# Redesigning a minibinder for the chaperone NapD

The target is the chaperone NapD from Ferrimonas.

Target sequence: MGLNEAQTTQVKTLSDTVHISGLVVSCVAELEGEVIPALAQIPGCELHTKTDDGKLVVTLERESQQSTSDAMDAIAAIEGVLNTALAYHRVEQL

Starting design, an 86-residue minibinder: SRIELIQLSGDAEETGMMQLQYRRESGEKVLVNVFRDYEENSYTLNISFRKNGERKKAQEELPADADGRLDLAAARALVKRVVAQN

Here is the predicted structure of the unmutated complex.
């Protein structure tokens, strides 16, 4: 019984945060119609707009550093994605 | 074998994350997601690349330099070593 808060690891910071990233995604024009639905299948990924030169502006909201990294790898691996570029990143406490 | 840094985006010192992209001699890209570890005064590098049609991932650490920045020469050497091992 004698457990107290001093014996608890600092899991709260890791589980109570949200990692927000902005990405600019370039794709093969002919495959854009397939890339957009594939982005939508990635949890926390949202297409916001398309730039004048045809790039996709995407936000990614994930629960951790590793989850962010995995999602970015998955985005880069979508058939038709030519490039991704990180536009911003921040970590917010929930 | 030779790799070349072809893109750097973000600012891990300021925001906690950056991305590096390298191109191998084969023309294939290596994607590196870099995160700052403030507790260890280091950077975590999540390295993703393709070998024999298979996507490989490795996670490595580099200490921050004296100014708290990522040493790009050390990062390149580390990435080169990781991709050569796999």
């Amino acid at each position: 019984m004698g457990l107290n808060e001093a014996q608890t690891t600092q899991v709260k910071t890791l589980s109570d945060t949200v990692h927000i990233s902005g990405l600019v995604v370039s794709c093969v024009a002919e495959l854009e119609g397939e890339v957009i639905p594939a982005l939508a299948q990635i949890p926390g990924c949202e297409l916001h707009t398309k730039t004048d030169d045809g790039k996709l502006v995407v936000t990614l909201e994930r629960e951790s550093q590793q989850s962010t990294s995995d999602a970015m790898d998955a985005i880069a691996a979508i058939e038709g994605v030519l490039n991704t570029a990180l536009a911003y990143h921040r970590v917010e406490q929930l | 074998s030779r790799i070349e840094l072809i893109q750097l985006s973000g600012d891990a010192e300021e925001t906690g994350m950056m991305q590096l992209q390298y191109r191998r001699e084969s023309g294939e890209k290596v994607l590196v997601n870099v995160f700052r570890d403030y507790e260890e005064n280091s950077y975590t590098l999540n390295i993703s690349f393709r070998k024999n049609g298979e996507r490989k991932k490795a996670q490595e650490e580099l200490p921050a330099d004296a100014d708290g920045r990522l040493d790009l020469a050390a990062a390149r050497a580390l990435v080169k070593r990781v991709v050569a091992q796999n």

All structures and binding outcomes here are computed predictions, not measurements.

1. Problem: In the binder, Met18 on strand 2 only grazes target Leu86, while Phe35 on strand 3 rests against target Gln65, Thr68 and Ser69. Is predicted binding up, down or flat after Met18Ala/Phe35Trp? Solution: Far up, and this variant becomes the best design so far. Trp35 keeps Gln65 and Thr68, reaches target His19 and His89, and hydrogen-bonds to Ser69, which loses its bond to binder Asn33. Ala18 still grazes Leu86. The larger ring plausibly helps by bridging the target's helix and strands, though the two replacements are not tested separately.

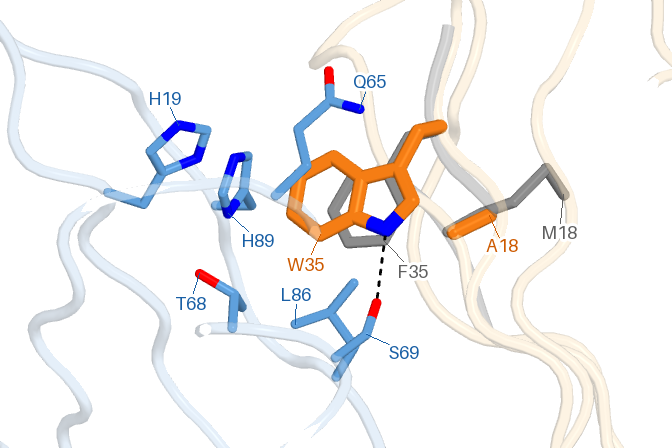
Met18Ala/Phe35Trp near target His19, Gln65, Thr68, Ser69, Leu86 and His89, with old side chains gray, new ones orange and target residues blue. The close-ups each come from a single predicted structure, whose polar contacts are dashed; the discussion ignores those that don't recur across predictions.

2. Problem: Gly10, in a binder loop, lightly touches target Leu86. Would Gly10Ile help or hurt the interaction? Solution: It is predicted to hurt badly, and Gly10 stays. No reliable bound structure emerges, so the reason is a guess: the loop may need glycine's flexibility or lack room for a branched side chain.

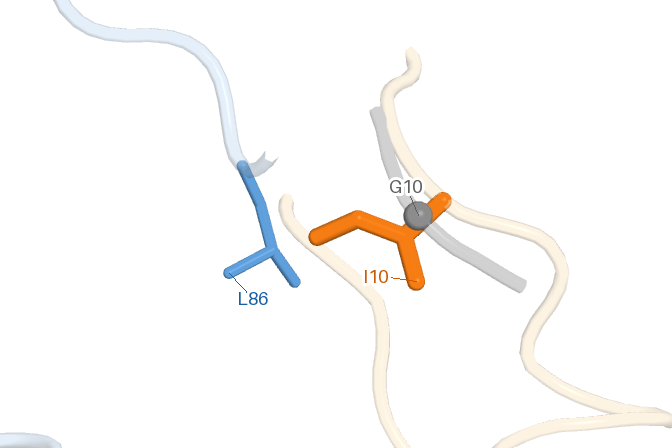
Gly10Ile overlaid on the earlier pose, beside target Leu86.

3. Problem: On binder strand 1, Gln7 hydrogen-bonds to target Asn83 and the Thr84 backbone, while Ser9 lies against target Ala85 and Leu86 and bonds to the latter's backbone. Is Gln7Thr/Ser9Met worth keeping? Solution: No, predicted binding declines steeply. The binder cannot be placed with confidence. Threonine may be too short to reach glutamine's partners, and methionine lacks serine's hydroxyl, so either could be responsible.

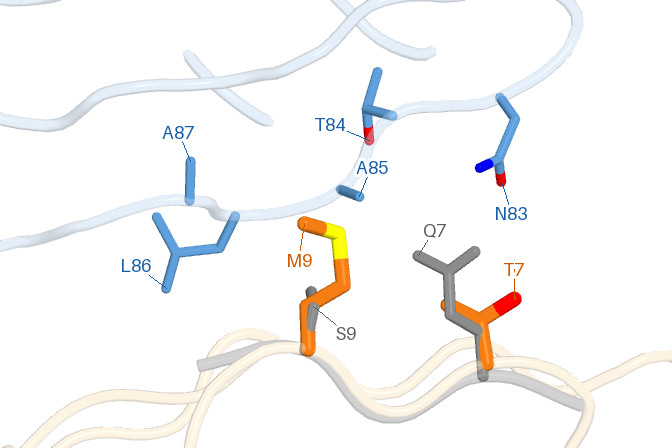
Gln7Thr/Ser9Met overlaid on the earlier pose, along target Asn83 to Ala87.

4. Problem: Leu31, on binder strand 3, leans against target Asp73. How is modelled binding affected by Leu31Val? Solution: Very negatively, so leucine remains. The bound arrangement becomes uncertain. Valine generally suits strands, but its shorter reach may leave this part of the interface less well supported.

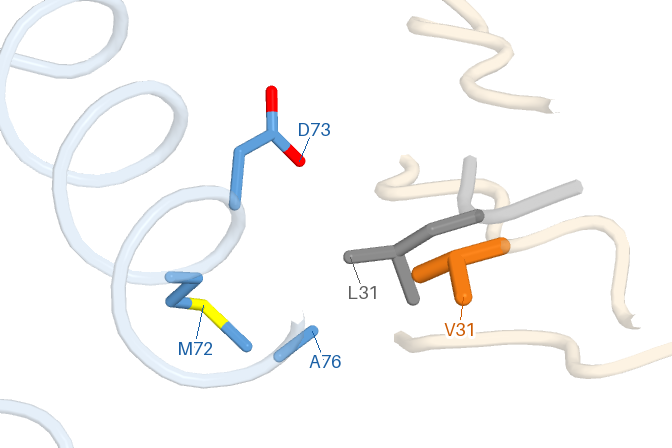
Leu31Val near target Met72, Asp73 and Ala76.

5. Problem: Binder Gln7 bonds to target Asn83 and Thr84, and Asn46 on strand 4 touches and hydrogen-bonds to target Ser69. How does Gln7Glu/Asn46Asp alter the interaction? Solution: The predicted interaction is diminished, and both replacements are dropped. Asp46 keeps the Ser69 contacts and binder Arg55 gains a salt bridge to target Asp73, but Glu7 loses its hydrogen bonds and binder Ser9 slips off target Ala85. A likely cause is that glutamate, unlike glutamine, cannot donate a hydrogen bond to a backbone carbonyl.

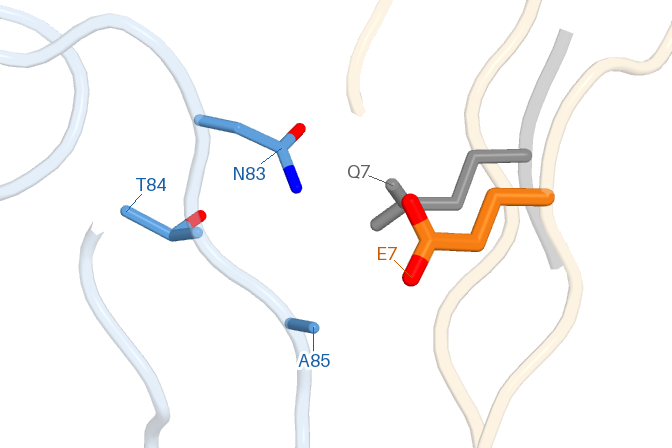
Gln7Glu beside target Asn83, Thr84 and Ala85.

6. Problem: Met17, on binder strand 2, nestles among target Thr68, Met72, Leu86 and His89, and Asn33 on strand 3 meets target Ser69. What is the effect of Met17Gly/Asn33Glu? Solution: Strongly unfavourable: computed binding suffers, and the variant is set aside. It yields no dependable pose. Glycine would vacate a largely hydrophobic patch, and glutamate may bring unwelcome charge near target Asp73.

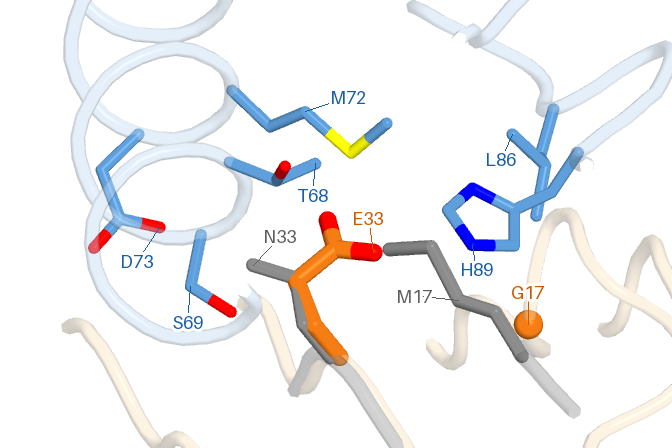
Met17Gly/Asn33Glu overlaid on the earlier pose, with target Thr68, Ser69, Met72, Asp73, Leu86 and His89.

7. Problem: Binder Ala18 brushes target Leu86, and binder Asn46 bonds to target Ser69. Does predicted binding rise, fall or hold after Ala18Leu/Asn46Thr? Solution: It falls sharply, and neither replacement is kept. Without a trustworthy complex, contacts cannot explain why. Threonine might miss Ser69, or leucine might disturb the binder's own packing.

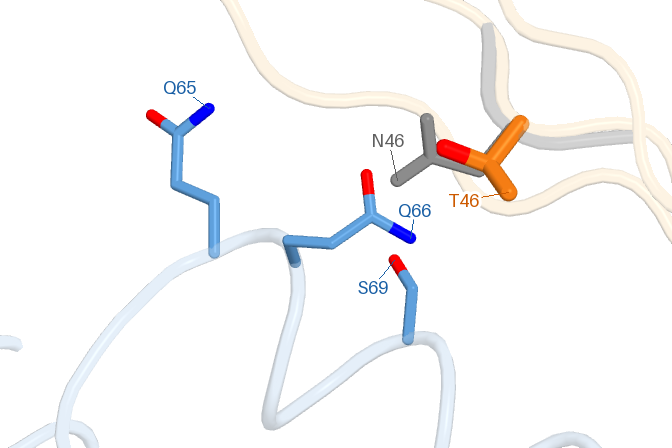
Asn46Thr overlaid on the earlier pose, facing target Gln65, Gln66 and Ser69.

8. Problem: Binder Ala18 makes only that glancing contact with target Leu86. Would Ala18Val alone help or hurt? Solution: It hurts predicted binding greatly, so alanine stays. Val18 is just as peripheral, but binder Trp35 loses target Thr68, His89 and its bond to Ser69. New contacts from binder Thr15, Gln19 and Asn33 do not compensate. Because side chains alternate along a strand, position 18 probably faces the binder's interior, where its shape could shift how the sheet meets the target.

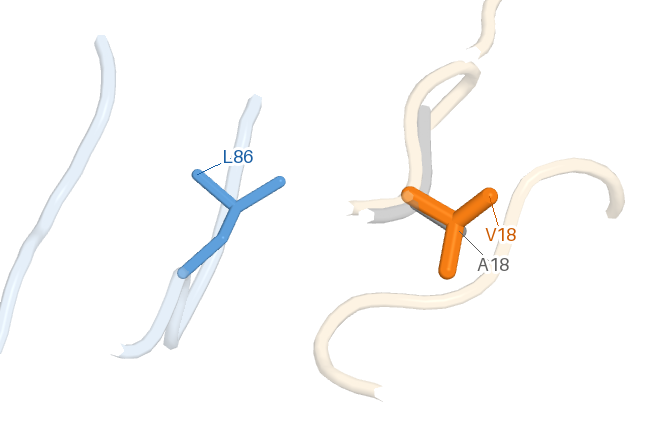
Ala18Val beside target Leu86.

9. Problem: Binder Ser9 bonds to the backbone of target Leu86, while Gln59 on strand 5 scarcely reaches target Gln66. Is Ser9Gln/Gln59Arg worth adopting? Solution: No, expected binding declines heavily. No convincing pose is found. Crowding at the closely fitted position 9 is the likelier cause, although the arginine cannot be ruled out.

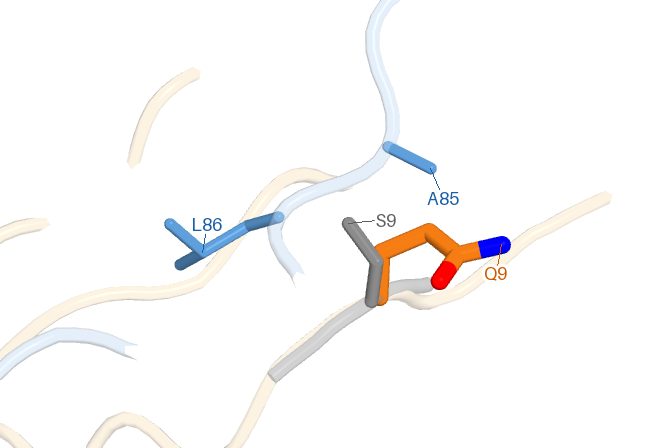
Ser9Gln beside target Ala85 and Leu86.

10. Problem: Binder Met17 spans target Thr68, Met72, Leu86 and His89. How does Met17Ile affect binding? Solution: The predicted effect is strongly negative, and methionine is retained. Ile17 keeps only Thr68 and His89. Elsewhere, binder Trp35 trades packing against His89 for target Ser69, binder Asn46 loosens against Ser69, and binder Lys29 loses its bond to target Leu82. Hydrophobicity alone seems insufficient: reaching Met72 and Leu86 probably takes methionine's long, flexible chain.

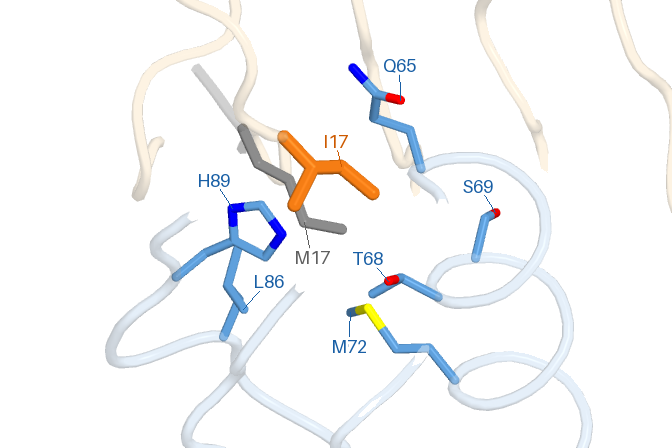
Met17Ile among target Gln65, Thr68, Ser69, Met72, Leu86 and His89.

11. Problem: Binder Asn33 touches target Ser69, and Lys57 on strand 5 forms a salt bridge with target Asp70 while lying against Asp73. How does Asn33Asp/Lys57His change the interaction? Solution: The computed interaction is greatly diminished, and the pair is discarded. The pose is unresolved, but electrostatics offers a reason: adding an acid and removing a positive charge both make the binder a poorer match for an acidic helix.

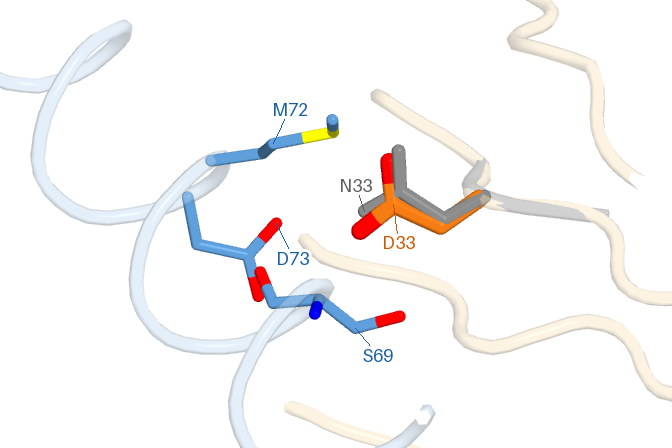
Asn33Asp overlaid on the earlier pose, near target Ser69, Met72 and Asp73.

12. Problem: Gln19, on binder strand 2, hydrogen-bonds to target Thr84, and binder Trp35 contacts target His19, Gln65, Thr68, Ser69 and His89. What does Gln19His/Trp35Gln do to binding? Solution: The prediction is highly unfavourable, so both residues stay as they were. There is no credible complex to inspect. Losing the broad indole surface is a plausible cause, though the histidine may contribute.

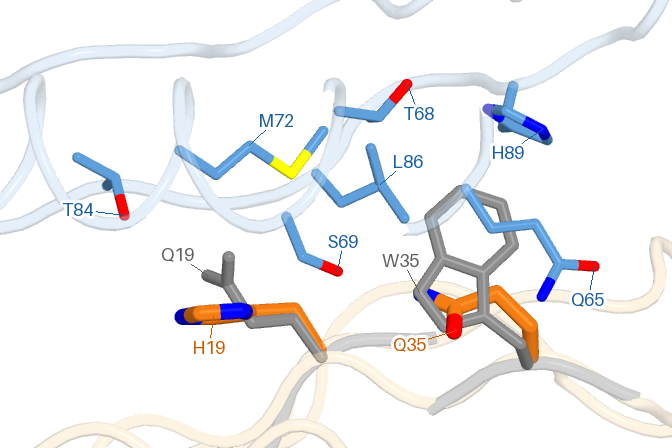
Gln19His/Trp35Gln overlaid on the earlier pose, with target Gln65, Thr68, Ser69, Met72, Thr84, Leu86 and His89.

13. Problem: Binder Ser9 sits against target Ala85 and Leu86, bonded to the Leu86 backbone. Is modelled binding up, down or flat after Ser9Leu? Solution: Far down, and serine stays. As with methionine and glutamine here, no reliable pose results, and this time the replacement stands alone. The position appears to need a small side chain that can hydrogen-bond.

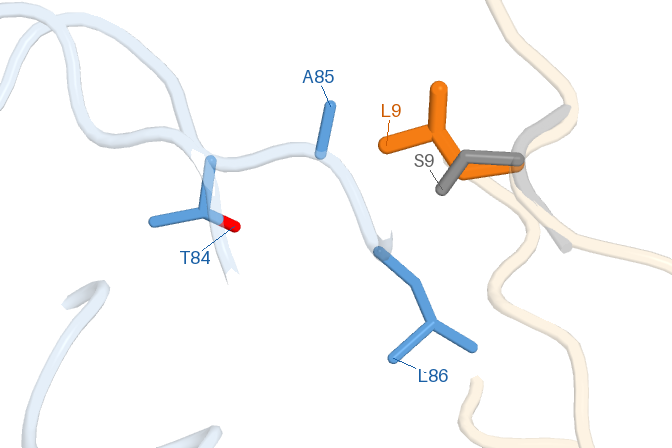
Ser9Leu overlaid on the earlier pose, beside target Thr84, Ala85 and Leu86.

14. Problem: On binder strand 3, Lys29 bonds to the backbone of target Leu82, and Leu31 rests on target Asp73. Would Lys29Arg/Leu31Val help or hurt? Solution: It hurts predicted binding and is not kept, though the loss is milder than with Leu31Val alone. Both new residues merely skim target Asn83. Binder Gln19 gains bonds to the backbone of target Thr84 and Leu86, but binder Gln7 loses its hydrogen bonds and Ser9 leaves target Ala85. The sheet seems to settle into a different, less favourable fit.

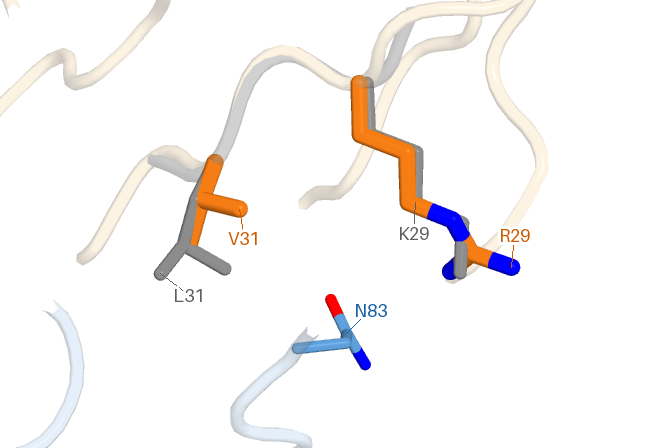
Lys29Arg/Leu31Val near target Asn83, with the old binder overlaid on the new pose.

15. Problem: Glu28, on binder strand 3, has no steady target contact, while binder Asn46 engages only target Ser69. Is Glu28Asp/Asn46Tyr worth keeping? Solution: Yes, predicted binding improves, making this the best design so far. Tyr46 lies across target Gln65, Gln66 and Ser69, and hydrogen-bonds to Gln65 instead of Ser69. Asp28 still has no steady partner, so the ring's wider coverage of the helix is the likelier explanation, though it is not isolated.

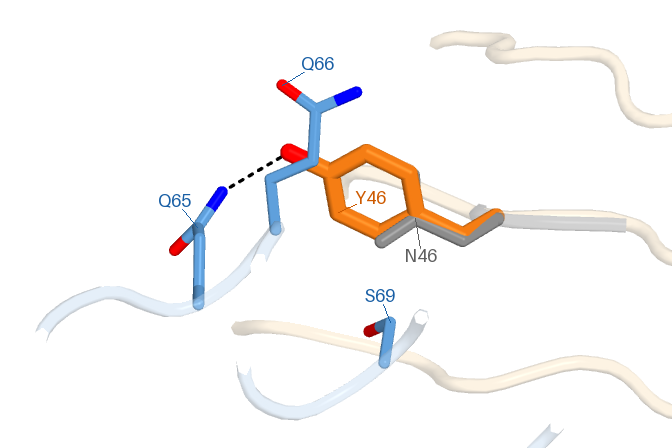
Asn46Tyr against target Gln65, Gln66 and Ser69.

16. Problem: Gln21, on binder strand 2, hydrogen-bonds to target Asn83 and the Thr84 backbone. How is computed binding affected by Gln21His? Solution: Positively, and the variant becomes the best design so far. His21 bonds to both the backbone and side chain of Thr84, while Asn83 loses its bonds to this position and to binder Lys29. The rigid imidazole may hold its nitrogens in a better geometry than a flexible amide achieves.

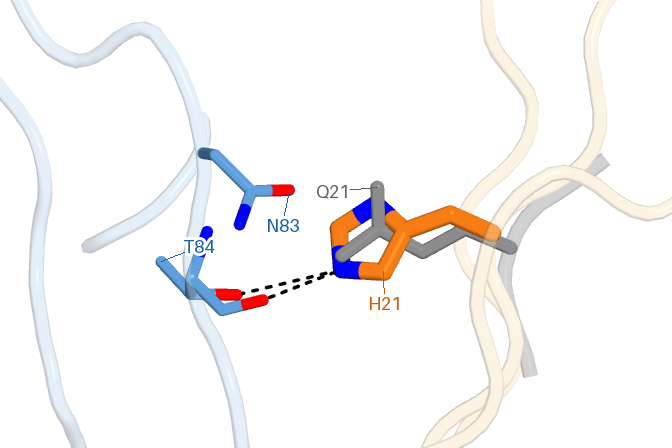
Gln21His beside target Asn83 and Thr84.

17. Problem: Binder Tyr46 covers target Gln65, Gln66 and Ser69, and Arg55 on strand 5 forms a salt bridge with target Asp73. How does Tyr46Trp/Arg55Lys alter the interaction? Solution: The modelled interaction is much diminished, and neither replacement is carried forward. Trp46 still bonds to Gln65 but no longer packs against it, and Lys55 gives up Asp73, only brushing target Ala77. Binder His21 loses its bond to the side chain of target Thr84, and binder Asn33 loses target Met72. The bulkier ring may fit poorly, or lysine may lack arginine's reach.

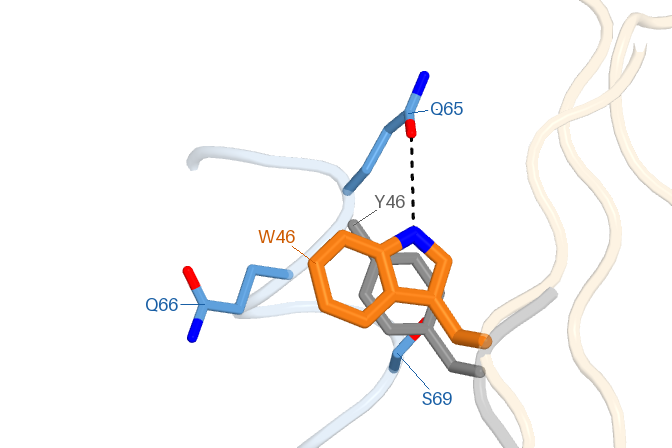
Tyr46Trp against target Gln65, Gln66 and Ser69.

18. Problem: Binder His21 bonds to target Thr84, while binder Trp35 links the target's helix to its His19 and His89. What is the effect of His21Lys/Trp35Thr? Solution: Very unfavourable: predicted binding suffers, and the variant is dropped. The binder has no well-defined placement. Both variants that remove Trp35 fare this way, which suggests the ring matters, although each carries a second replacement.

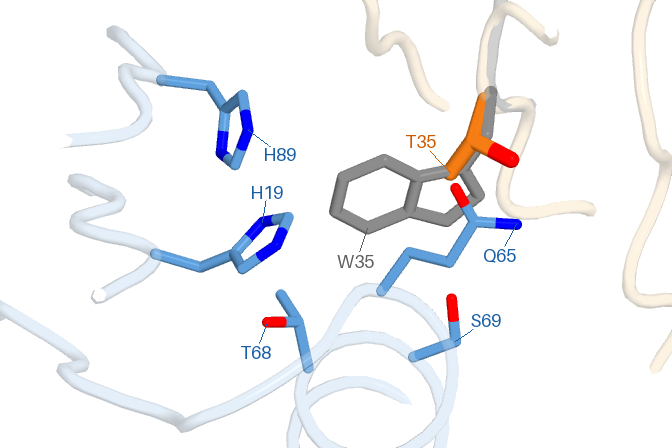
Trp35Thr overlaid on the earlier pose, with target His19, Gln65, Thr68, Ser69 and His89.

The best design overall is variant 16, which carries Met18Ala/Gln21His/Glu28Asp/Phe35Trp/Asn46Tyr. It is predicted to bind far better than the starting design, with a confidently modelled interface.

Final sequence: SRIELIQLSGDAEETGMAQLHYRRESGDKVLVNVWRDYEENSYTLYISFRKNGERKKAQEELPADADGRLDLAAARALVKRVVAQN

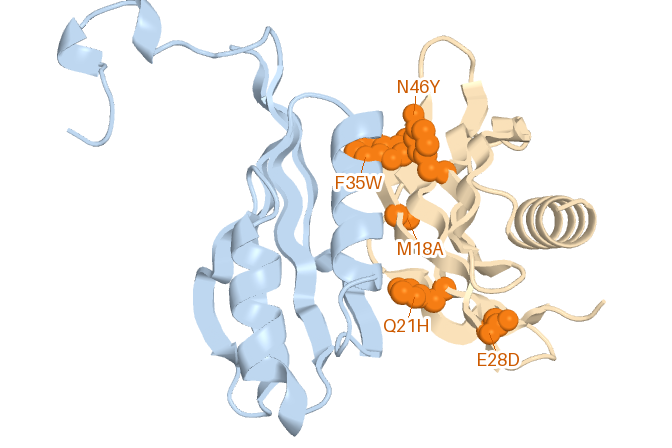
The whole final complex, with the target pale blue, the binder pale orange and side chains that differ from the start as orange spheres.

The predictions favour a binder sheet that covers both the target's Gln65 to Asp73 helical stretch and its Leu82 to Leu86 strand. Over the helix, they favour broad aromatic rings at binder Trp35 and Tyr46, with the long, flexible Met17 reaching target Met72 and Leu86. Along the strand, they favour hydrogen bonds from binder Gln7, Ser9, Gln19, His21, Lys29 and the Gly10 backbone. The target's acidic Asp70 and Asp73 are met by binder Arg55 and Lys57, with Ser48 also bonding to Asp73.

On the binder, the predictions argue against bulk at positions 9 and 10, valine in place of Ala18, and shorter, branched side chains at 17 and 31. Less certainly, since the evidence comes from paired replacements, they also discourage acids at 7 and 33, giving up the salt bridges at 55 and 57, and trading Trp35 for a smaller polar residue.